Substitutions in a nanobody against intercellular adhesion protein R

The most distinctive residue of this site is a histidine on a helix of the target, intercellular adhesion protein R from Enterobacterales (the chain studied may be one domain of it). Its side chain is both aromatic and polar, so it can pack against greasy groups and also hydrogen-bond. The binder was a nanobody. Every structure and every outcome below was computed; no affinity was measured, so the verdicts are predictions. Residues are numbered sequentially along each chain.

Target sequence: MTQSVTENGTRGPAGHNVRDQIVDAAMQHFAHYGYEKTTVSDLARAIGFSKAYIYKFFESKQAIGEVICSTRLAMIMQHVEVAIADAPGASEQLRRLFRTLSVTGTELFFHERKTL

Starting nanobody sequence: QVQLQESGGGLVQPGGSLRLSCAASGSIFRPFMMGWYRQAPGKQREPVAISALGELTTYAEPVKGRFTISRDNAQNKVYLQMNSLKPEDTAVYYCWLFYASSVNESWGQGTQVTVSS

Here is the predicted structure of the unmutated complex.
């Protein structure tokens, strides 16, 4: 989490491509099967890697989950920034913030429904 | 290193249309979010539109209904269709990408859009 916004000193071999592939597969599997029921072996199989190779990039399933959480927070904050950037005053900023949180919160709710 | 190249800017009359393109090159997997910002002379850079998670999009209020963002994930391209252009849309438009695994962002060099009556 501490490296999520400023640094390319992430664990493992060079190349953002492989880390992004792992995170993308995890997002899909957590959404479809749920976090608890998805294993690192499942992710490895989905993208054609060994489990050992995934561990070169992430210490644990929890580490992958933390990147997903920080990514979703960044998404929410970016949508809020876009929505409020030109608001003429505090009342309108708050109204747009609430609407944006409701929309993004609804999307997260549908995602969690898939994790049953 | 990822490089972004905008194209499609230019001079257009009020009410006209332009379509901006941004192509990403380099070692890149499907960006998590893609978007556009703009900066008018003497003003701060401001967001215009973003696209994330397929069809989840958000537009700045001044461009809603006039601008449409779309993306081609297979080619790592993002587009901005700008219709009903107004002089206040005059700015340098910047492409923006965000990557999930390292929470990095990349910016293009910008393309000038001038809407002149």
């Amino acid at each position: 989490m501490t490296q999520s916004v400023t640094e390319n000193g992430t664990r493992g071999p060079a190349g953002h491509n492989v880390r992004d592939q792992i995170v993308d597969a995890a997002m899909q599997h957590f959404a479809h099967y749920g976090y608890e029921k998805t294993t690192v072996s499942d992710l490895a199989r989905a993208i054609g890697f060994s489990k050992a190779y995934i561990y070169k990039f992430f210490e644990s399933k929890q580490a992958i989950g933390e990147v997903i959480c920080s990514t979703r927070l960044a998404m929410i904050m970016q949508h809020v920034e876009v929505a409020i950037a030109d608001a003429p005053g505090a009342s309108e900023q708050l109204r747009r913030l609430f609407r944006t949180l409701s929309v993004t919160g609804t999307e997260l709710f549908f995602h969690e429904r898939k994790t049953l | 290193q990822v490089q972004l190249q905008e194209s499609g800017g230019g001079l257009v009359q009020p009410g006209g249309s332009l379509r901006l393109s941004c192509a990403a090159s380099g070692s890149i997997f499907r960006p998590f979010m893609m978007g556009w910002y703009r900066q008018a002379p003497g003003k701060q850079r401001e967001p215009v539109a973003i696209s994330a998670l397929g069809e989840l999009t958000t537009y700045a209020e001044p461009v809603k209904g006039r601008f449409t963002i779309s993306r081609d994930n297979a080619q790592n391209k993002v587009y901005l269709q700008m219709n009903s252009l107004k002089p206040e849309d005059t700015a340098v438009y910047y492409c923006w990408l965000f990557y999930a695994s390292s929470v990095n962002e990349s910016w293009g060099q910008g393309t000038q859009v001038t809407v002149s009556s």

That histidine is H79. In the starting model the nanobody's T58 hydrogen-bonded to it, while I50 and L56 lay against it. Further along the site, the binder's R30 formed a salt bridge with the target's D24, F29 covered N17, D20, Q21 and D24, and F32 sat on M27, T71 and M75. From CDR3, S101 hydrogen-bonded to R19 and D20, and F98 rested on A74.

The first variant carried I28→L/L53→T/T58→I. I28 only grazed the target's N17, L53 had no lasting contact, and T58 held H79 by a hydrogen bond while touching V82. The predicted binding call for I28→L/L53→T/T58→I against the target was a loss, and the starting design was kept. No dependable pose came with it. Isoleucine cannot make threonine's side-chain hydrogen bond, which may have contributed, but the three substitutions were not separated.

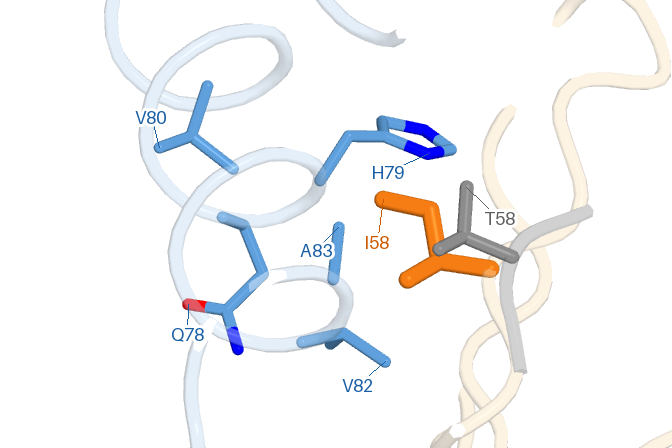
T58→I, with the old side chain in gray, the new one in orange and the target's Q78, H79, V80, V82 and A83 in blue; the variant is laid onto the earlier design's pose. Each close-up shows one of several predicted models, with close polar atoms joined by dashes; the text goes by what most predictions agree on, which may be fewer bonds.

The second variant was F29→K/L53→S/N104→S. F29 lay over N17, D20, Q21 and D24 and hydrogen-bonded to N17 through its backbone; L53 was idle, and N104 lightly brushed H16. My guess, from the computed ranking, is that F29→K/L53→S/N104→S weakens binding severely, and the starting design stayed in place. The new contacts could not be modelled reliably. Lysine's charge might have suited the two acids, so loss of the aromatic ring is a possible cause, not an established one.

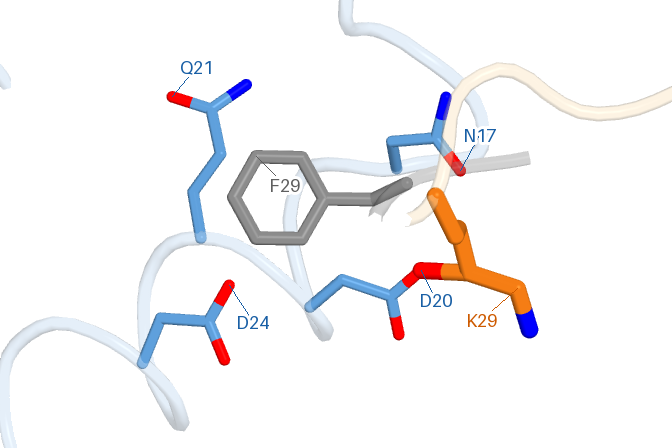
F29→K beside the target's N17, D20, Q21 and D24.

Next came P31→N/F32→Y/S101→A. P31 had no steady contact, F32 covered M27, T71 and M75, and S101 hydrogen-bonded to R19 and D20. Following P31→N/F32→Y/S101→A, the binder–target complex showed improved predicted binding, and this variant became the best design so far. The pose shifted. N31 hydrogen-bonded to D24 through both backbone and side chain and also met M27; A101 settled against V23 and T71, while Y32 lost steady contact. The salt bridge from R30 disappeared, but M33 reached H79 and L56 reached L108. The polar asparagine probably suited D24, though the gain belongs to the group.

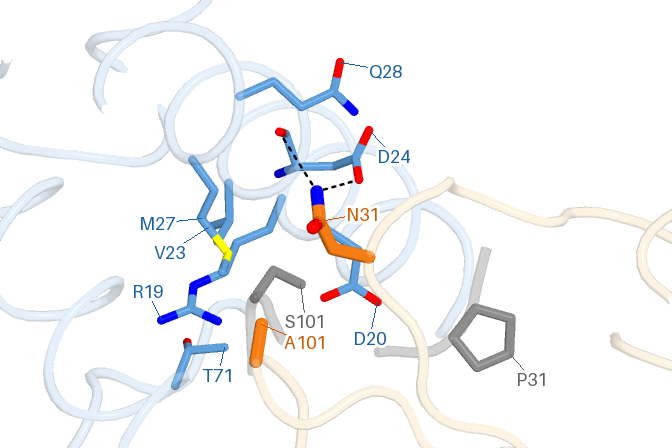
S101→A and P31→N near the target's R19, D20, V23, D24, M27, Q28 and T71.

M33→L/L56→D/T58→R changed three residues around H79. M33 touched M75, Q78 and H79; L56 covered H79, T104, E107 and L108; T58 hydrogen-bonded to H79 and met V82 and A83. The complex between the target and the M33→L/L56→D/T58→R variant was predicted to bind far less tightly than the best design so far, which was retained. No trustworthy pose resulted. Aspartate at 56 would replace a greasy side chain with a negative charge near the acidic E107, a plausible but unisolated source of the loss.

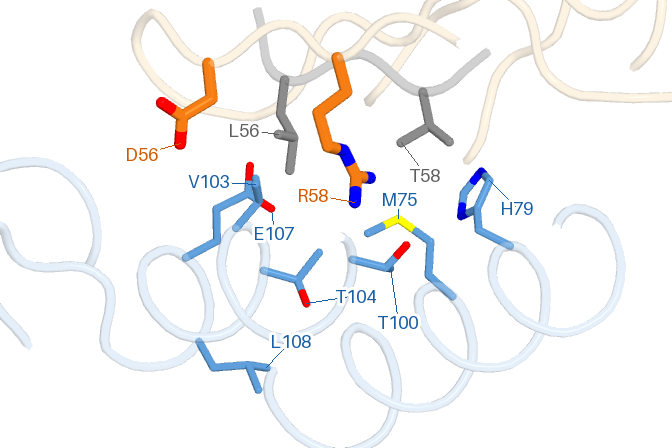
T58→R and L56→D near the target's M75, H79, T100, V103, T104, E107 and L108.

R30→H/N31→K/A100→V followed. R30 hydrogen-bonded to D24 through its backbone, N31 held D24 and touched M27, and A100 lay against T71 and A74. Applied to this binder, R30→H/N31→K/A100→V was predicted to be strongly detrimental to binding the target, so the best design so far did not change. The model could not place the new side chains with confidence. A lysine near D24 looks favorable by charge alone, so the contacts do not explain the result.

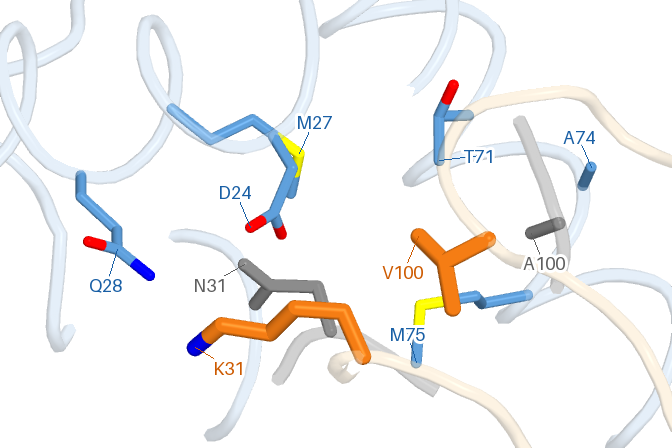
A100→V and N31→K near the target's D24, M27, Q28, T71, A74 and M75.

R30→S tested position 30 alone, where the arginine's recorded contact was a backbone hydrogen bond to D24. The predicted binding call for R30→S against the target was no change, and the variant was not carried forward. The serine side chain hydrogen-bonded to D24 and Q28. A small polar group seems able to stand in for arginine here, which suggests that the long charged side chain was not essential.

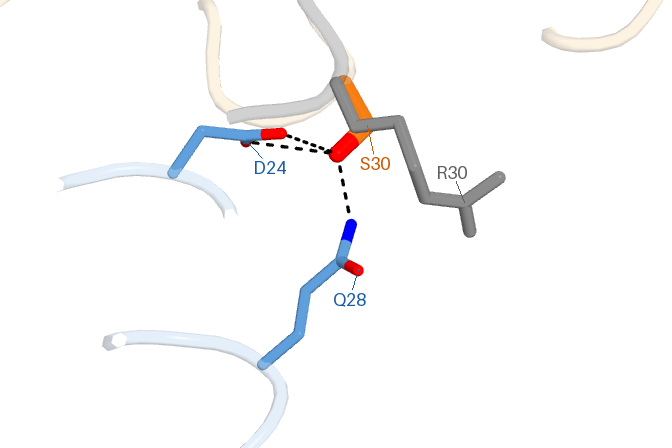
R30→S beside the target's D24 and Q28.

M33→L, now on its own, replaced a methionine that touched M75, Q78 and H79. My guess, again resting on the prediction, is that M33→L leaves binding unchanged; the methionine was kept. Leucine still met M75 and Q78 but no longer H79. Both side chains are nonpolar and similar in size, which probably explains the tolerance. It also makes this substitution an unlikely sole cause of the earlier triple variant's large loss.

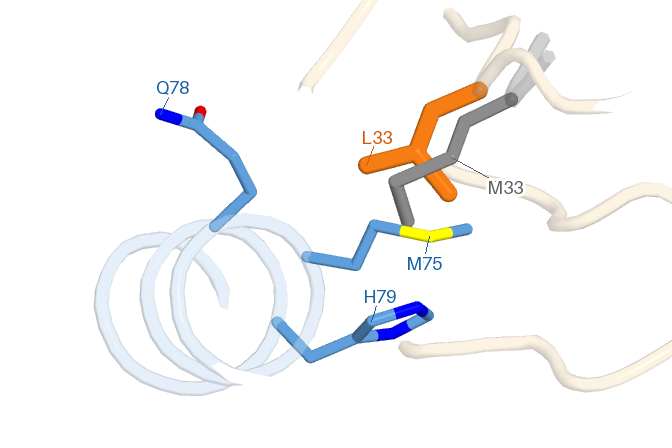
M33→L beside the target's M75, Q78 and H79.

A101→R placed a long, positive side chain where alanine had rested on V23 and T71. Following A101→R, the binder–target complex showed unchanged predicted binding, and alanine remained in the best design so far. The arginine formed salt bridges with D20 and D24 and kept touching V23, but F29 gave up its contacts with N17, D20 and Q21 and moved onto H16. The new charge pairing was probably offset by that lost packing.

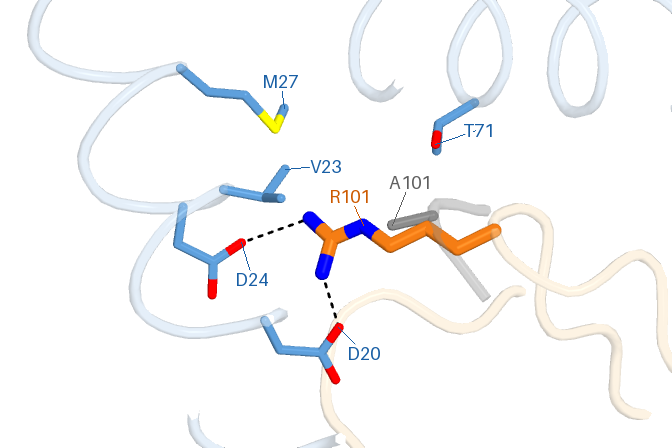
A101→R near the target's D20, V23, D24, M27 and T71.

F98→I removed an aromatic ring that lay against Q78. The complex between the target and the F98→I variant was predicted to bind less tightly than the best design so far, which stayed as it was. Isoleucine made no steady contact; elsewhere, A100 came away from T71 and S102 lost its hydrogen bond to D20. The smaller, nonaromatic side chain probably covered too little of this surface.

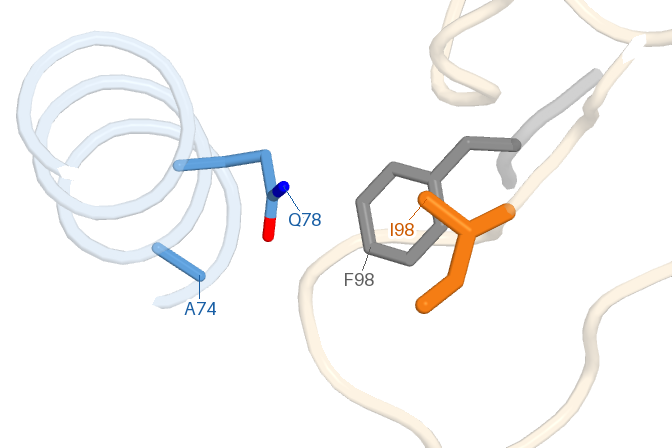
F98→I beside the target's A74 and Q78.

A52→L/T58→I/A100→L enlarged two alanines and replaced the threonine at H79. A52 only skimmed M75 and H79, T58 hydrogen-bonded to H79 and met V82 and A83, and A100 rested on T71 and A74. Applied to this binder, A52→L/T58→I/A100→L was predicted to be severely detrimental to binding the target, and it was set aside. No usable contacts could be assigned. Added bulk and the missing threonine hydroxyl are both possible causes, and the variant does not separate them.

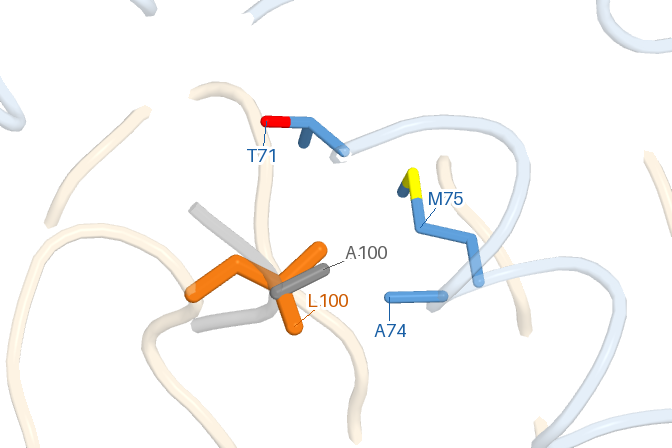
A100→L near the target's T71, A74 and M75, with the variant laid onto the earlier design's pose.

V103→Y changed a CDR3 valine that had no steady contact with the target. The predicted binding call for V103→Y against the target was a gain, and the tyrosine was carried forward in a new best design so far. Y103 lay against A74. Nearby, Y32 gained a hydrogen bond to D20 and N31 moved onto V23, giving up its contacts with D24. The larger aromatic side chain probably helped by covering surface that valine left open.

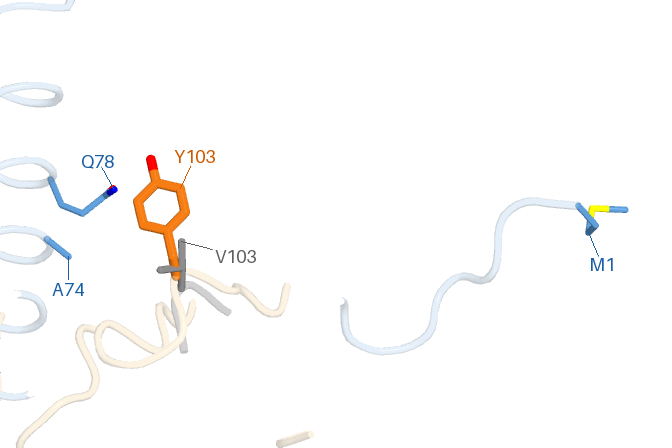
V103→Y near the target's M1, A74 and Q78.

A100→N altered a small residue that now touched M75. My guess, following the computed ranking, is that A100→N weakens binding greatly, and alanine was retained. The asparagine itself met T71 and M75, so local contact was not lost. However, R30 lost its backbone hydrogen bond to D24, and Y32 lost its hydrogen bond to D20. A bulkier side chain may have disturbed the fit of the neighboring loops.

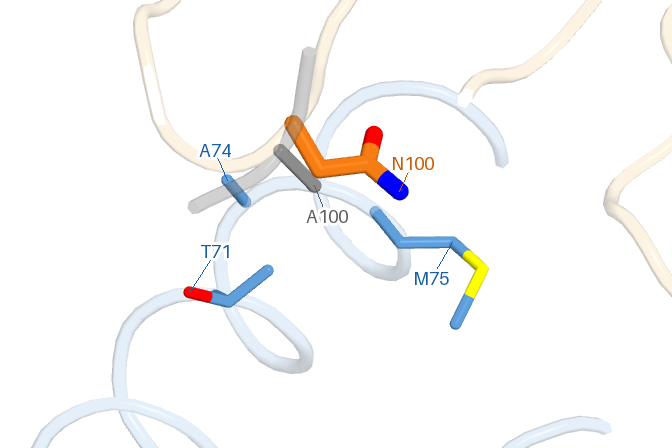
A100→N near the target's T71, A74 and M75.

R30→K/E55→G/W96→F combined three positions. R30 hydrogen-bonded to D24 through its backbone and lay against M27 and Q28, E55 had no steady contact, and W96 rested on Q78. Following R30→K/E55→G/W96→F, the binder–target complex showed badly impaired predicted binding, and none of the three was kept. K30 made only slight contact with D24 and Q28, while F96 still covered Q78. Y32 lost its contacts with D20, although N31 regained hydrogen bonds to D24. These shifts do not show which substitution was responsible.

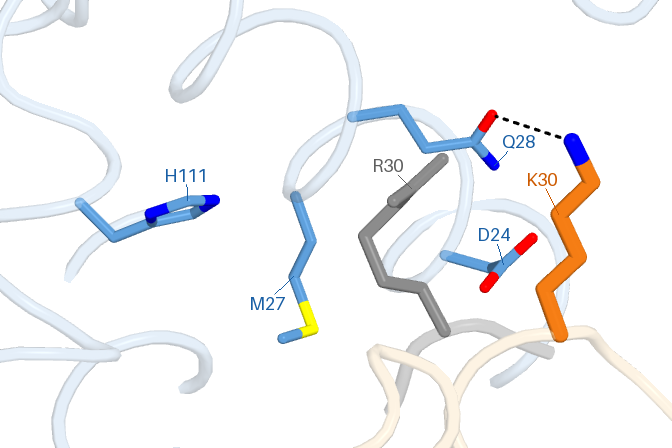
R30→K near the target's D24, M27, Q28 and H111.

F29→N/M33→W/T58→D changed residues at both ends of the site. F29 covered D20, Q21 and D24; M33 touched M75, Q78 and H79; T58 hydrogen-bonded to H79 and met V82 and A83. The complex between the target and the F29→N/M33→W/T58→D variant was predicted to bind far less tightly than the best design so far, which stood. The model offered no reliable pose. Losing the ring at 29 is one possible reason among three changes.

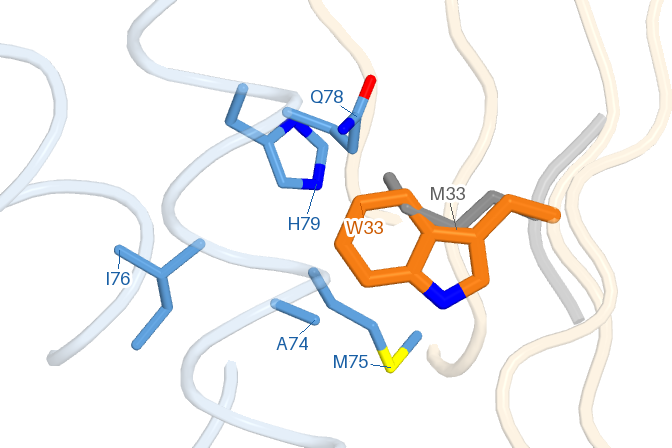
M33→W near the target's A74, M75, I76, Q78 and H79, with the variant laid onto the earlier design's pose.

Y59→H changed a residue that made only light contact with V82. Applied to this binder, Y59→H was predicted to be neutral for binding the target, and tyrosine stayed. Histidine touched V82 just as lightly, while the backbone of A101 gained a hydrogen bond to R19. A position with so little contact probably has little influence.

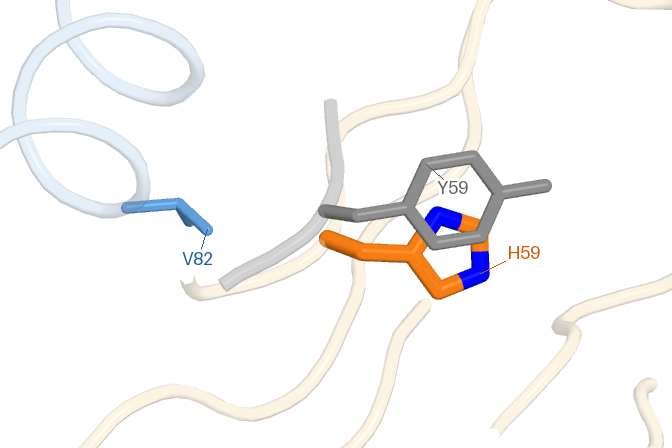
Y59→H beside the target's V82.

F29→M/I50→R/Y103→W altered three contact residues. F29 covered D20, Q21 and D24, I50 lay against Q78, H79 and V82, and Y103 rested on A74. The predicted binding call for F29→M/I50→R/Y103→W against the target was a heavy loss, and the best design so far was left unchanged. The resulting contacts were too uncertain to describe. Arginine would put a charge where a greasy side chain had met V82, a possible contributor that was not isolated.

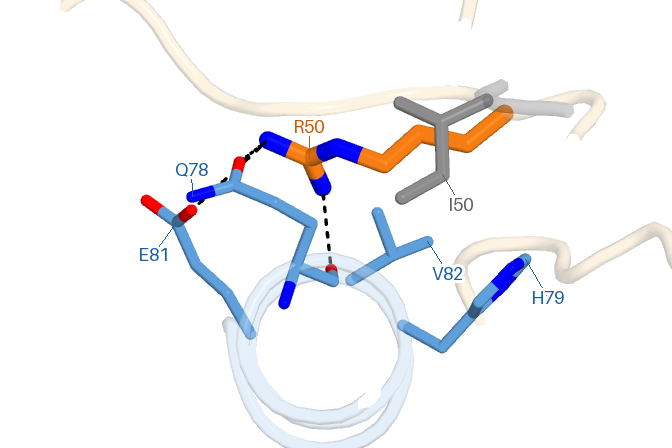
I50→R near the target's Q78, H79, E81 and V82.

The overall best design was therefore the start with P31→N, F32→Y, S101→A and V103→Y. It was predicted to bind far better than the starting nanobody, with moderate confidence in its modelled interface.

Final nanobody sequence: QVQLQESGGGLVQPGGSLRLSCAASGSIFRNYMMGWYRQAPGKQREPVAISALGELTTYAEPVKGRFTISRDNAQNKVYLQMNSLKPEDTAVYYCWLFYAASYNESWGQGTQVTVSS

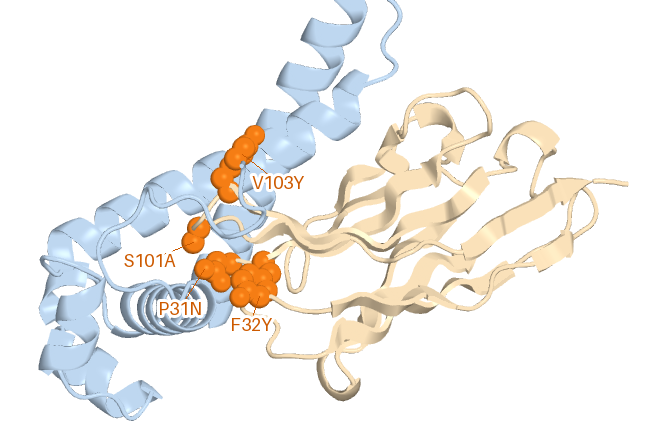
The whole final complex, with the target in pale blue, the binder in pale orange and the side chains that differ from the start as orange spheres.

What this target wants, as far as the predictions show, is a mostly greasy surface with a few well-placed polar groups. Around H79, they favor nonpolar side chains at 33, 50 and 56, with threonine at 58 supplying a hydrogen bond. Leucine can replace methionine at 33. Every variant that changed 58 lost ground, but always alongside other substitutions, and the evidence against charge at 50 and 56 is equally indirect.

Aromatic side chains are favored at 98 and 103, near A74 and Q78; single substitutions support both. Phenylalanine at 29 is also favored, though every replacement there came in a group. At 100 the predictions favor alanine: asparagine alone was very costly, and the variants with valine or leucine also fell.

Near D20 and D24, small polar groups can serve. Serine matched arginine at 30, while asparagine at 31 and tyrosine at 32 arrived within a group that improved. Extra positive charge is no sure benefit, since arginine at 101 formed salt bridges without a predicted gain. The changes to avoid are added bulk at 100, loss of the ring at 98 and, more tentatively, charge in the greasy patch around H79.